# Designing a minibinder against a DUF4440 protein

The target is a DUF4440 domain-containing protein from Deinococcus aquiradiocola.

Target sequence: MIPTNSAAEQDVRRTVTHLHQAMVDARTDVLEDLLDPGYTLTHLTGEVQPREAWFAAIRSRAFEYHHIREVATAVALEPDVAVVTGRGIVTATIHGMRHPWRLAFVMRFVRTGGRWVAMNAQYSTW

Starting minibinder: MDPLEEFLEEMKKKFKGFNERESDLIKRLYHFFKRKMGGSLSDNQIFVLVIHIFSKYRENGDLEKLEERLEELEEEEEEEEEQ

Modelled complex:
């Protein structure tokens, strides 16, 4: 089945939600399937963290995601590229300190073999 | 007690061999993040960012690189203010 723009947008939105659920569940095996091997995460500090370092932080519980509420998302869609711009409230314990974080994000996806794979994410405050 | 002073006391307990140079770096990081994000983040959230980046660089033996990067960011900030 060849997806329409509406179906492709919904697939990207489901992928974002699936990614957030995997973070809360600390399922780095699931995240591995959703993220490119070269995936990077740019933090509020400007630090660019490689995928494997981010997984290590999750596994060690240096990053513990308790709840992620997706407040708003917008999708800019091309045939095989999607850019998701969103806002969320991420309740996380980071190095033993638990806080709700109001985070704006930009996530870039590439479609390969009918699946959306995240290439990078950039975070800021809102 | 001043929240930054309380934070520094906790850092002294957390890091073995914590010294005055590291204390000064922590203060500079705090004030930089406070200027950039203090309107959006509480002091406690800023402390989280500070300890995260400081501990990562300290663990890797890279505190000099962190100091250099911070100085670059502070210089960029001064240039923006002069415009």
């Amino acid at each position: 089945m060849i997806p329409t723009n509406s179906a492709a947008e919904q697939d990207v939105r489901r992928t974002v939600t699936h990614l957030h659920q995997a973070m809360v569940d600390a399922r780095t095996d699931v995240l591995e399937d959703l993220l490119d091997p070269g995936y990077t995460l740019t933090h509020l500090t400007g630090e660019v963290q490689p995928r494997e370092a981010w997984f290590a932080a999750i596994r060690s519980r240096a990053f513990e995601y308790h709840h992620i509420r997706e407040v708003a998302t917008a999708v800019a869609l091309e045939p095989d590229v999607a850019v998701v711009t969103g806002r969320g409230i991420v309740t996380a314990t980071i190095h033993g300190m638990r806080h709700p974080w109001r985070l704006a994000f930009v996530m870039r996806f590439v479609r390969t073999g009918g699946r959306w794979v995240a290439m990078n994410a950039q975070y800021s405050t809102w | 007690m001043d929240p930054l002073e309380e934070f520094l006391e906790e850092m002294k307990k957390k890091f073995k061999g914590f010294n005055e140079r590291e204390s000064d770096l922590i203060k500079r990081l705090y004030h930089f993040f406070k200027r950039k994000m203090g309107g959006s983040l509480s002091d406690n959230q800023i402390f989280v960012l500070v300890i995260h980046i400081f501990s990562k660089y300290r663990e890797n033996g890279d505190l000099e690189k962190l100091e250099e990067r911070l100085e670059e960011l502070e210089e960029e900030e001064e240039e923006e203010e002069e415009q």

All structures and outcomes here are computed predictions, not measurements.

## Helix 3 and the target's E47

The first variant changes K to N at position 56, and computed binding drops sharply. In the starting binder, K56 lies against the target's E47 and forms a salt bridge with it. Asparagine is shorter and uncharged, so the loss of that pairing may matter here, but the variant has no reliable pose to inspect. The starting sequence remains the working design.

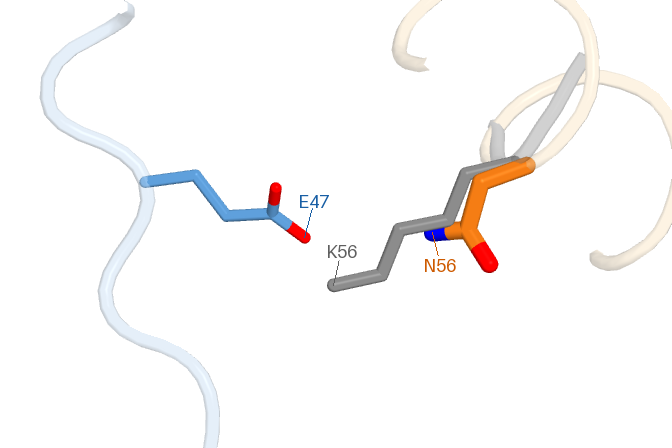
K to N at position 56 near target E47, overlaid on the earlier pose, with the old side chain gray, the new one orange and target residues blue. Here and below, any dashes link polar atoms that lie close in one sampled model; only those that persist from model to model count as bonds in the text.

Two substitutions together, N to E at position 44 and I to M at position 53, are expected to enhance affinity greatly. The old residues only graze the target, whereas E44 rests against target H99 and the longer, flexible M53 reaches target T45 and E47.

The target's E47 also changes partners, gaining a hydrogen bond from binder Y57 and a salt bridge from R69 while losing its hydrogen bond with H52 and its packing with K56. Neither substitution can be credited alone, and both enter the working design.

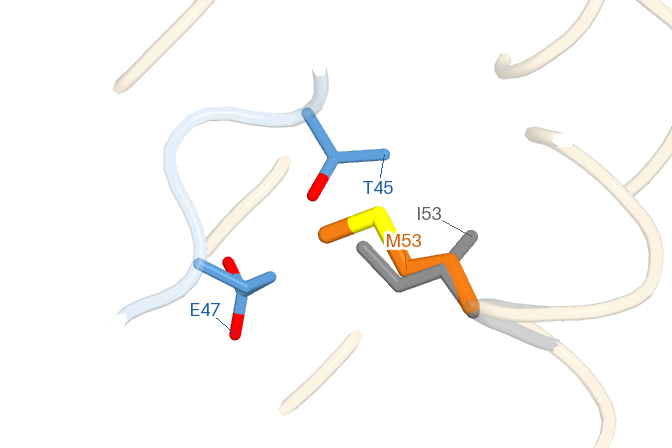
I to M at position 53, with target T45 and E47.

## The middle of helix 3

With L to D at position 49, the binder falls far behind in the prediction. L49 nestles against the target's L44, T45 and W101, a largely nonpolar patch where burying a charge would probably be costly. No dependable pose emerges, and leucine stays.

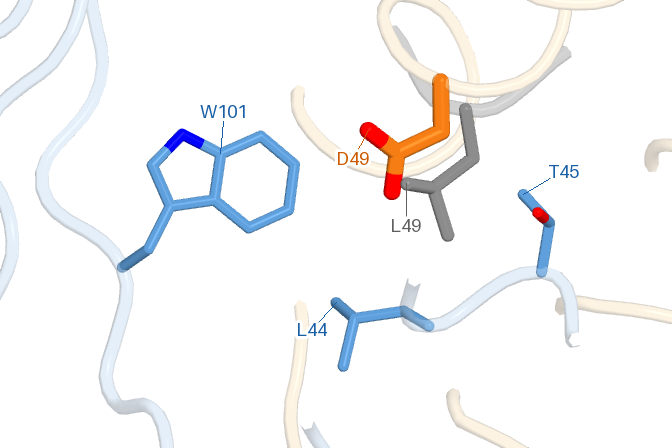
L to D at position 49, overlaid on the earlier pose, with target L44, T45 and W101.

Computed binding goes up with H to M at position 52. The histidine touches target F63 and H95 and hydrogen-bonds to the latter. Methionine gives up that bond, keeps both neighbors and also reaches target H43. A pliable nonpolar chain may simply fit better among these rings. M52 is carried forward.

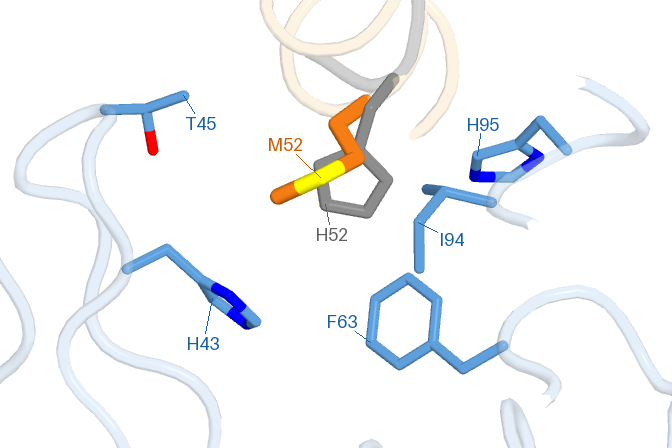
H to M at position 52, with target H43, T45, F63, I94 and H95.

## Around the target's L44 and M97

Changing M to Y at position 37, in helix 2, is predicted to enhance affinity. Like methionine, tyrosine lies against target L44 and T125, but it adds a hydrogen bond to the backbone of L44. That bond plausibly helps anchor the helix, even though binder S40 stops packing against T125. Y37 joins the working design.

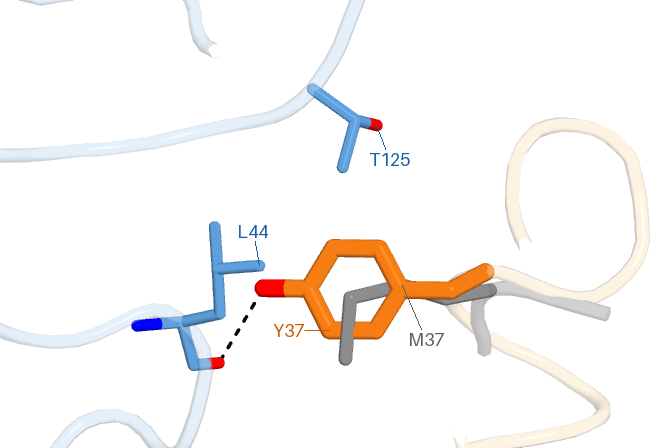
M to Y at position 37, with target L44 and T125.

Swapping I to L at position 51 leaves computed binding about level. Isoleucine touches target H95 and M97, while leucine touches only M97, suggesting that this H95 contact is dispensable. The working design keeps I51.

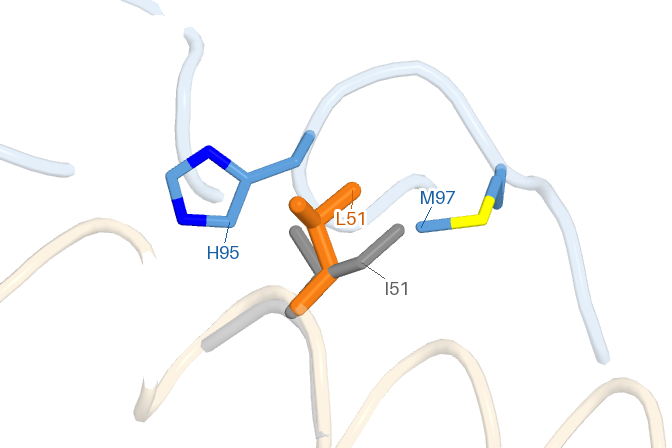
I to L at position 51, with target H95 and M97.

The next variant pairs F to Y at position 33 with K to D at position 56, and the prediction hardly moves. Y33 keeps phenylalanine's contact with target T45 and adds a hydrogen bond to its backbone, while D56 loses the salt bridge to target E47. Binder M52 and R69 gain packing with target T45 and E47, respectively. The effects could cancel or could both be small, and neither substitution is kept.

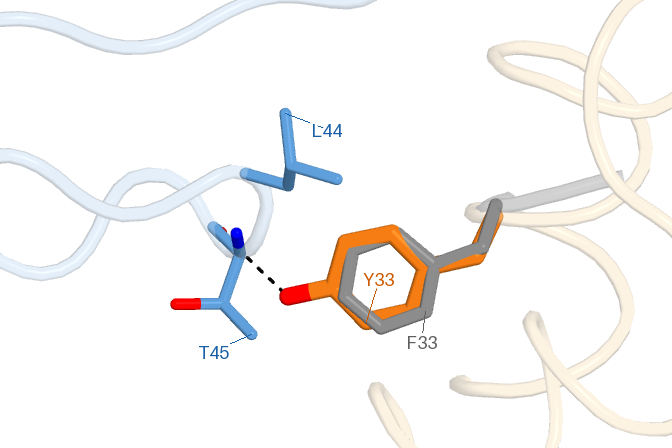
F to Y at position 33, with target L44 and T45.

A large reduction in affinity is predicted for L to Y at position 49. Tyrosine meets the same target residues, L44, T45 and W101, although binder Y37 loses touch with target T125. These contacts do not readily explain so steep a drop. Perhaps the ring is too bulky for a site that suits leucine, which is retained.

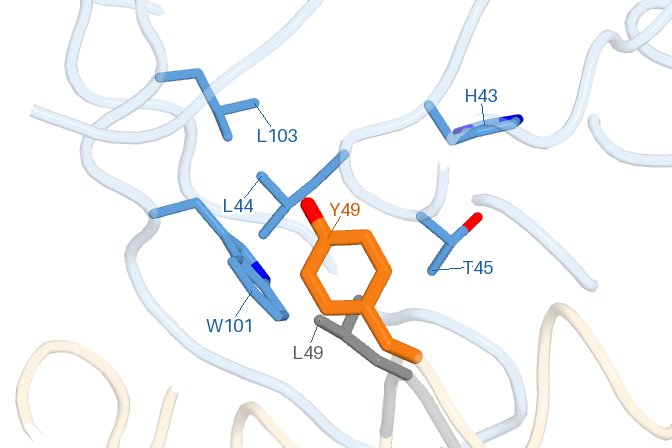
L to Y at position 49, with target H43, L44, T45, W101 and L103.

## The loop and its surroundings

Combining Y to F at position 37 with L to Q at position 41 puts the binder behind in the prediction. F37 preserves the packing but lacks a hydroxyl to bond with the backbone of target L44. In the binder's loop, the polar Q41 still touches target W101 but no longer T125, and S40 loses its hydrogen bond to T125. Either substitution could be responsible, and both are dropped.

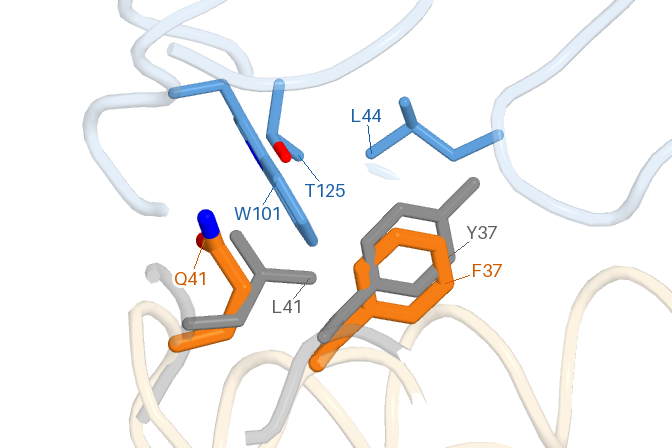
Y to F at position 37 and L to Q at position 41, with target L44, W101 and T125.

Little changes in computed binding with S to Q at position 40 and I to N at position 51. Glutamine maintains serine's hydrogen bond to target T125 and adds packing there. N51 keeps contact with target M97 but not H95, and binder M52 slips away from target I94. Position 51 seems able to accept a polar residue, but the pair is not adopted.

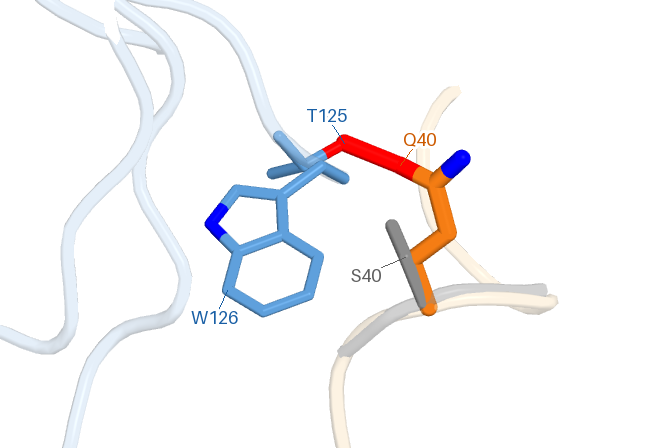
S to Q at position 40, with target T125 and W126.

A change of E to D at position 22 makes no clear difference to the prediction. Both side chains are acidic, and neither has a lasting contact with the target from this part of helix 2. E22 stays.

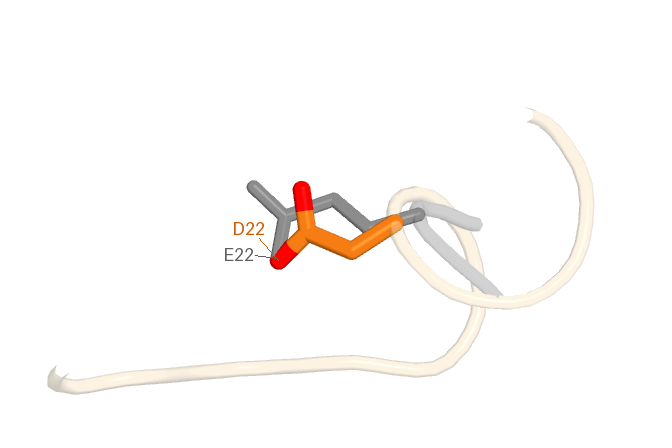
E to D at position 22, with no target residue near enough to draw.

## Margins of the interface

On its own, K to D at position 56 is expected to leave affinity roughly unchanged. The salt bridge to target E47 disappears, while binder R69 packs against E47 and M52 against target H95. The contrast with asparagine in the starting design may reflect the new surroundings: binder Y57 and R69 now engage E47, probably making lysine less necessary. The working design still keeps K56.

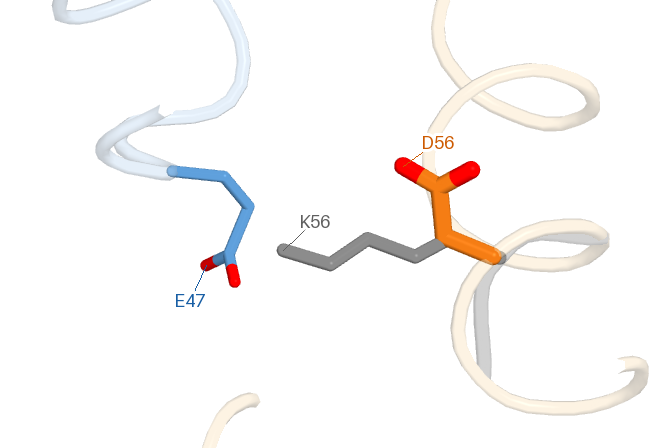
K to D at position 56, with target E47.

The variant with V to I at position 48 and E to K at position 78 comes out about even in the prediction. I48 retains valine's contacts with target I94, M97 and W101 and extends to H99, so there appears to be room for a slightly larger branched chain. Position 78, in helix 4, makes no stable target contact with either charge. Neither change is carried forward.

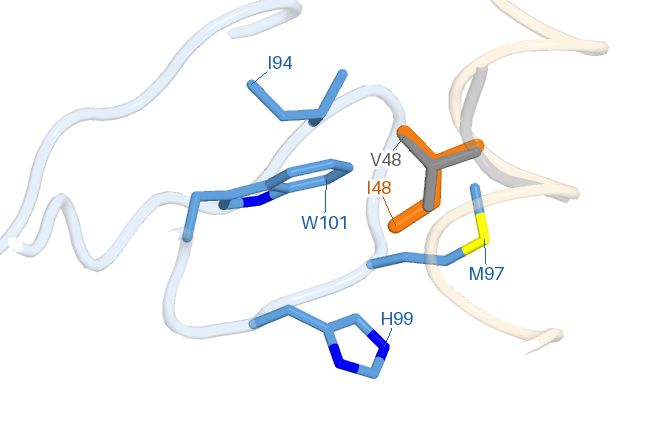
V to I at position 48, with target I94, M97, H99 and W101.

Computed binding also holds steady for I to V at position 26 with S to Q at position 40. Neither residue at position 26 consistently touches the target. Q40 again hydrogen-bonds to target T125 and lies against it, with no evident benefit from the added packing. The working design is unchanged.

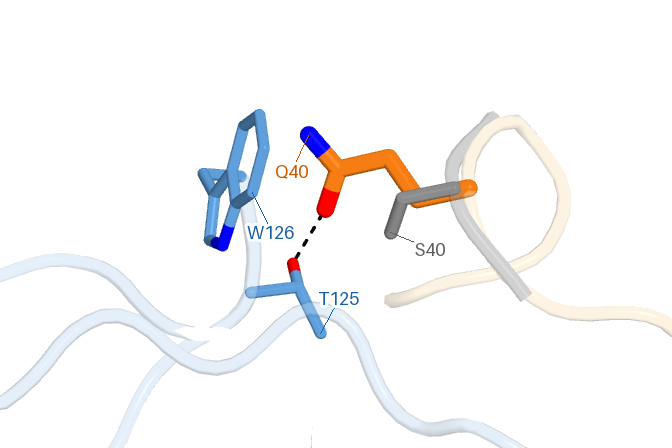
S to Q at position 40, with target T125 and W126.

## Along the target's W101

Together, L to E at position 41 and E to A at position 44 are expected to reduce affinity severely. E41 keeps contact with target T125 but leaves W101, whose aromatic ring is a more natural partner for leucine. The short A44 loses target H99 and only brushes M97.

Binder Q45 trades its hydrogen bond to the backbone of target P100 for one to H99, and S40 loses its bond to target T125. The cost cannot be divided between the substitutions, and both are set aside.

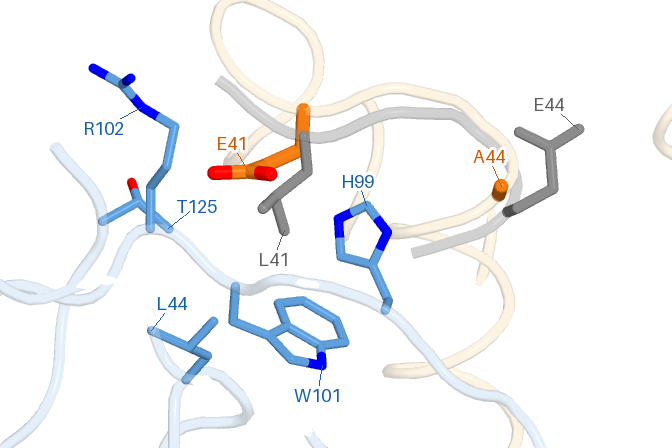
L to E at position 41 and E to A at position 44, with target L44, H99, W101, R102 and T125.

Computed binding plunges with L to F at position 49 and R to M at position 69, and the pose becomes too uncertain to read. Phenylalanine may crowd the site leucine fills against target L44, T45 and W101. Methionine cannot reproduce arginine's salt bridge to target E47 or its hydrogen bond to the backbone of G46. Either could account for the result, so L49 and R69 both remain.

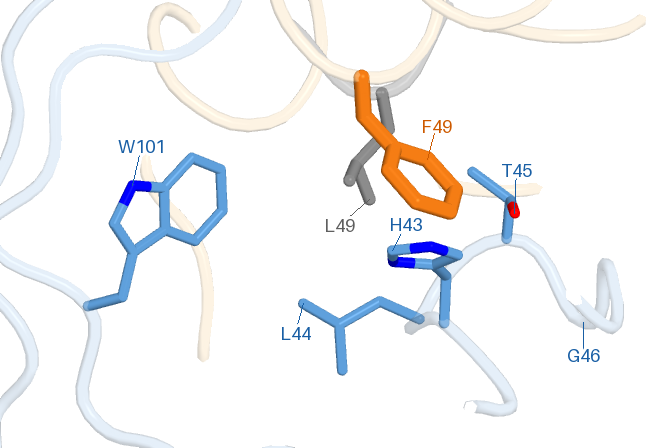
L to F at position 49, overlaid on the earlier pose, with target H43, L44, T45, G46 and W101.

A variant carrying Q to V at position 45 and I to M at position 51 lands far behind in the prediction. Valine still touches target H99 and W101 but cannot make glutamine's hydrogen bond to the backbone of P100. M51 loses steady contact with the target altogether. Nearby, binder L41 parts from target W101, S40 loses its bond to T125, and E44 shifts from H99 to M97. The earlier tolerance at position 51 casts suspicion on V45, without isolating it. Neither is kept.

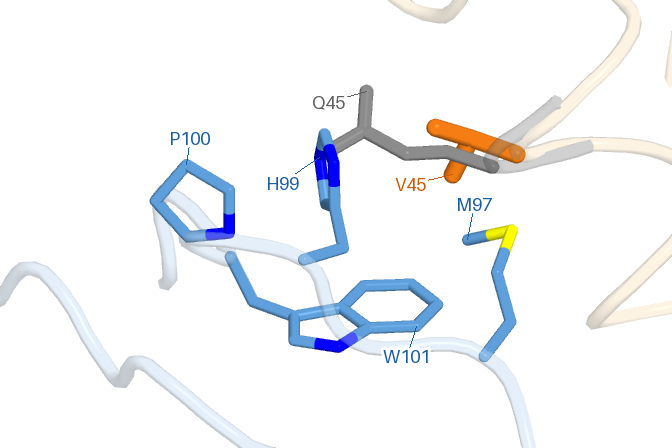
Q to V at position 45, with target M97, H99, P100 and W101.

## What this target wants from a binder

The best design carries M to Y at position 37, N to E at position 44, H to M at position 52 and I to M at position 53. It finishes far ahead of the start in the prediction, with a confidently modelled interface.

Final minibinder: MDPLEEFLEEMKKKFKGFNERESDLIKRLYHFFKRKYGGSLSDEQIFVLVIMMFSKYRENGDLEKLEERLEELEEEEEEEEEQ

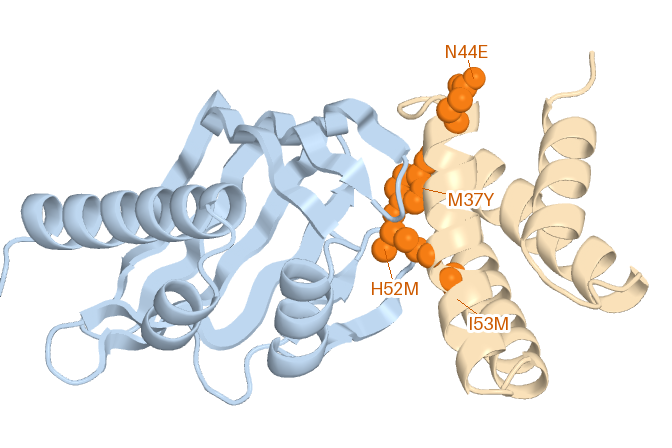
The final complex, with the target pale blue, the binder pale orange and side chains that differ from the start as orange spheres.

The predictions favor a nonpolar core centered on binder helix 3. That means leucine at position 49 against target L44, T45 and W101, a small branched residue at 48 against I94, M97 and W101, and methionine at 52 against H43, F63 and I94. Binder L41 adds cover for target W101, while E44 and M53, favored as a pair, extend the contact to target H99 and to T45 and E47.

Around that core, the predictions favor polar groups that reach the target's backbone: binder Y37 to L44, and probably Q45 to P100 and R69 to G46. Target E47 is partnered by binder Y57 and R69, and in that setting K56 appears optional. Binder positions 22, 26, 40, 51 and 78 tolerate at least some changes, without predicted gain.

Above all, the predictions argue against an acidic or aromatic residue at binder position 49. More tentatively, since the evidence comes from paired substitutions, they discourage making position 41 polar, shortening position 44, or removing the hydrogen-bonding groups at 37, 45 and 69.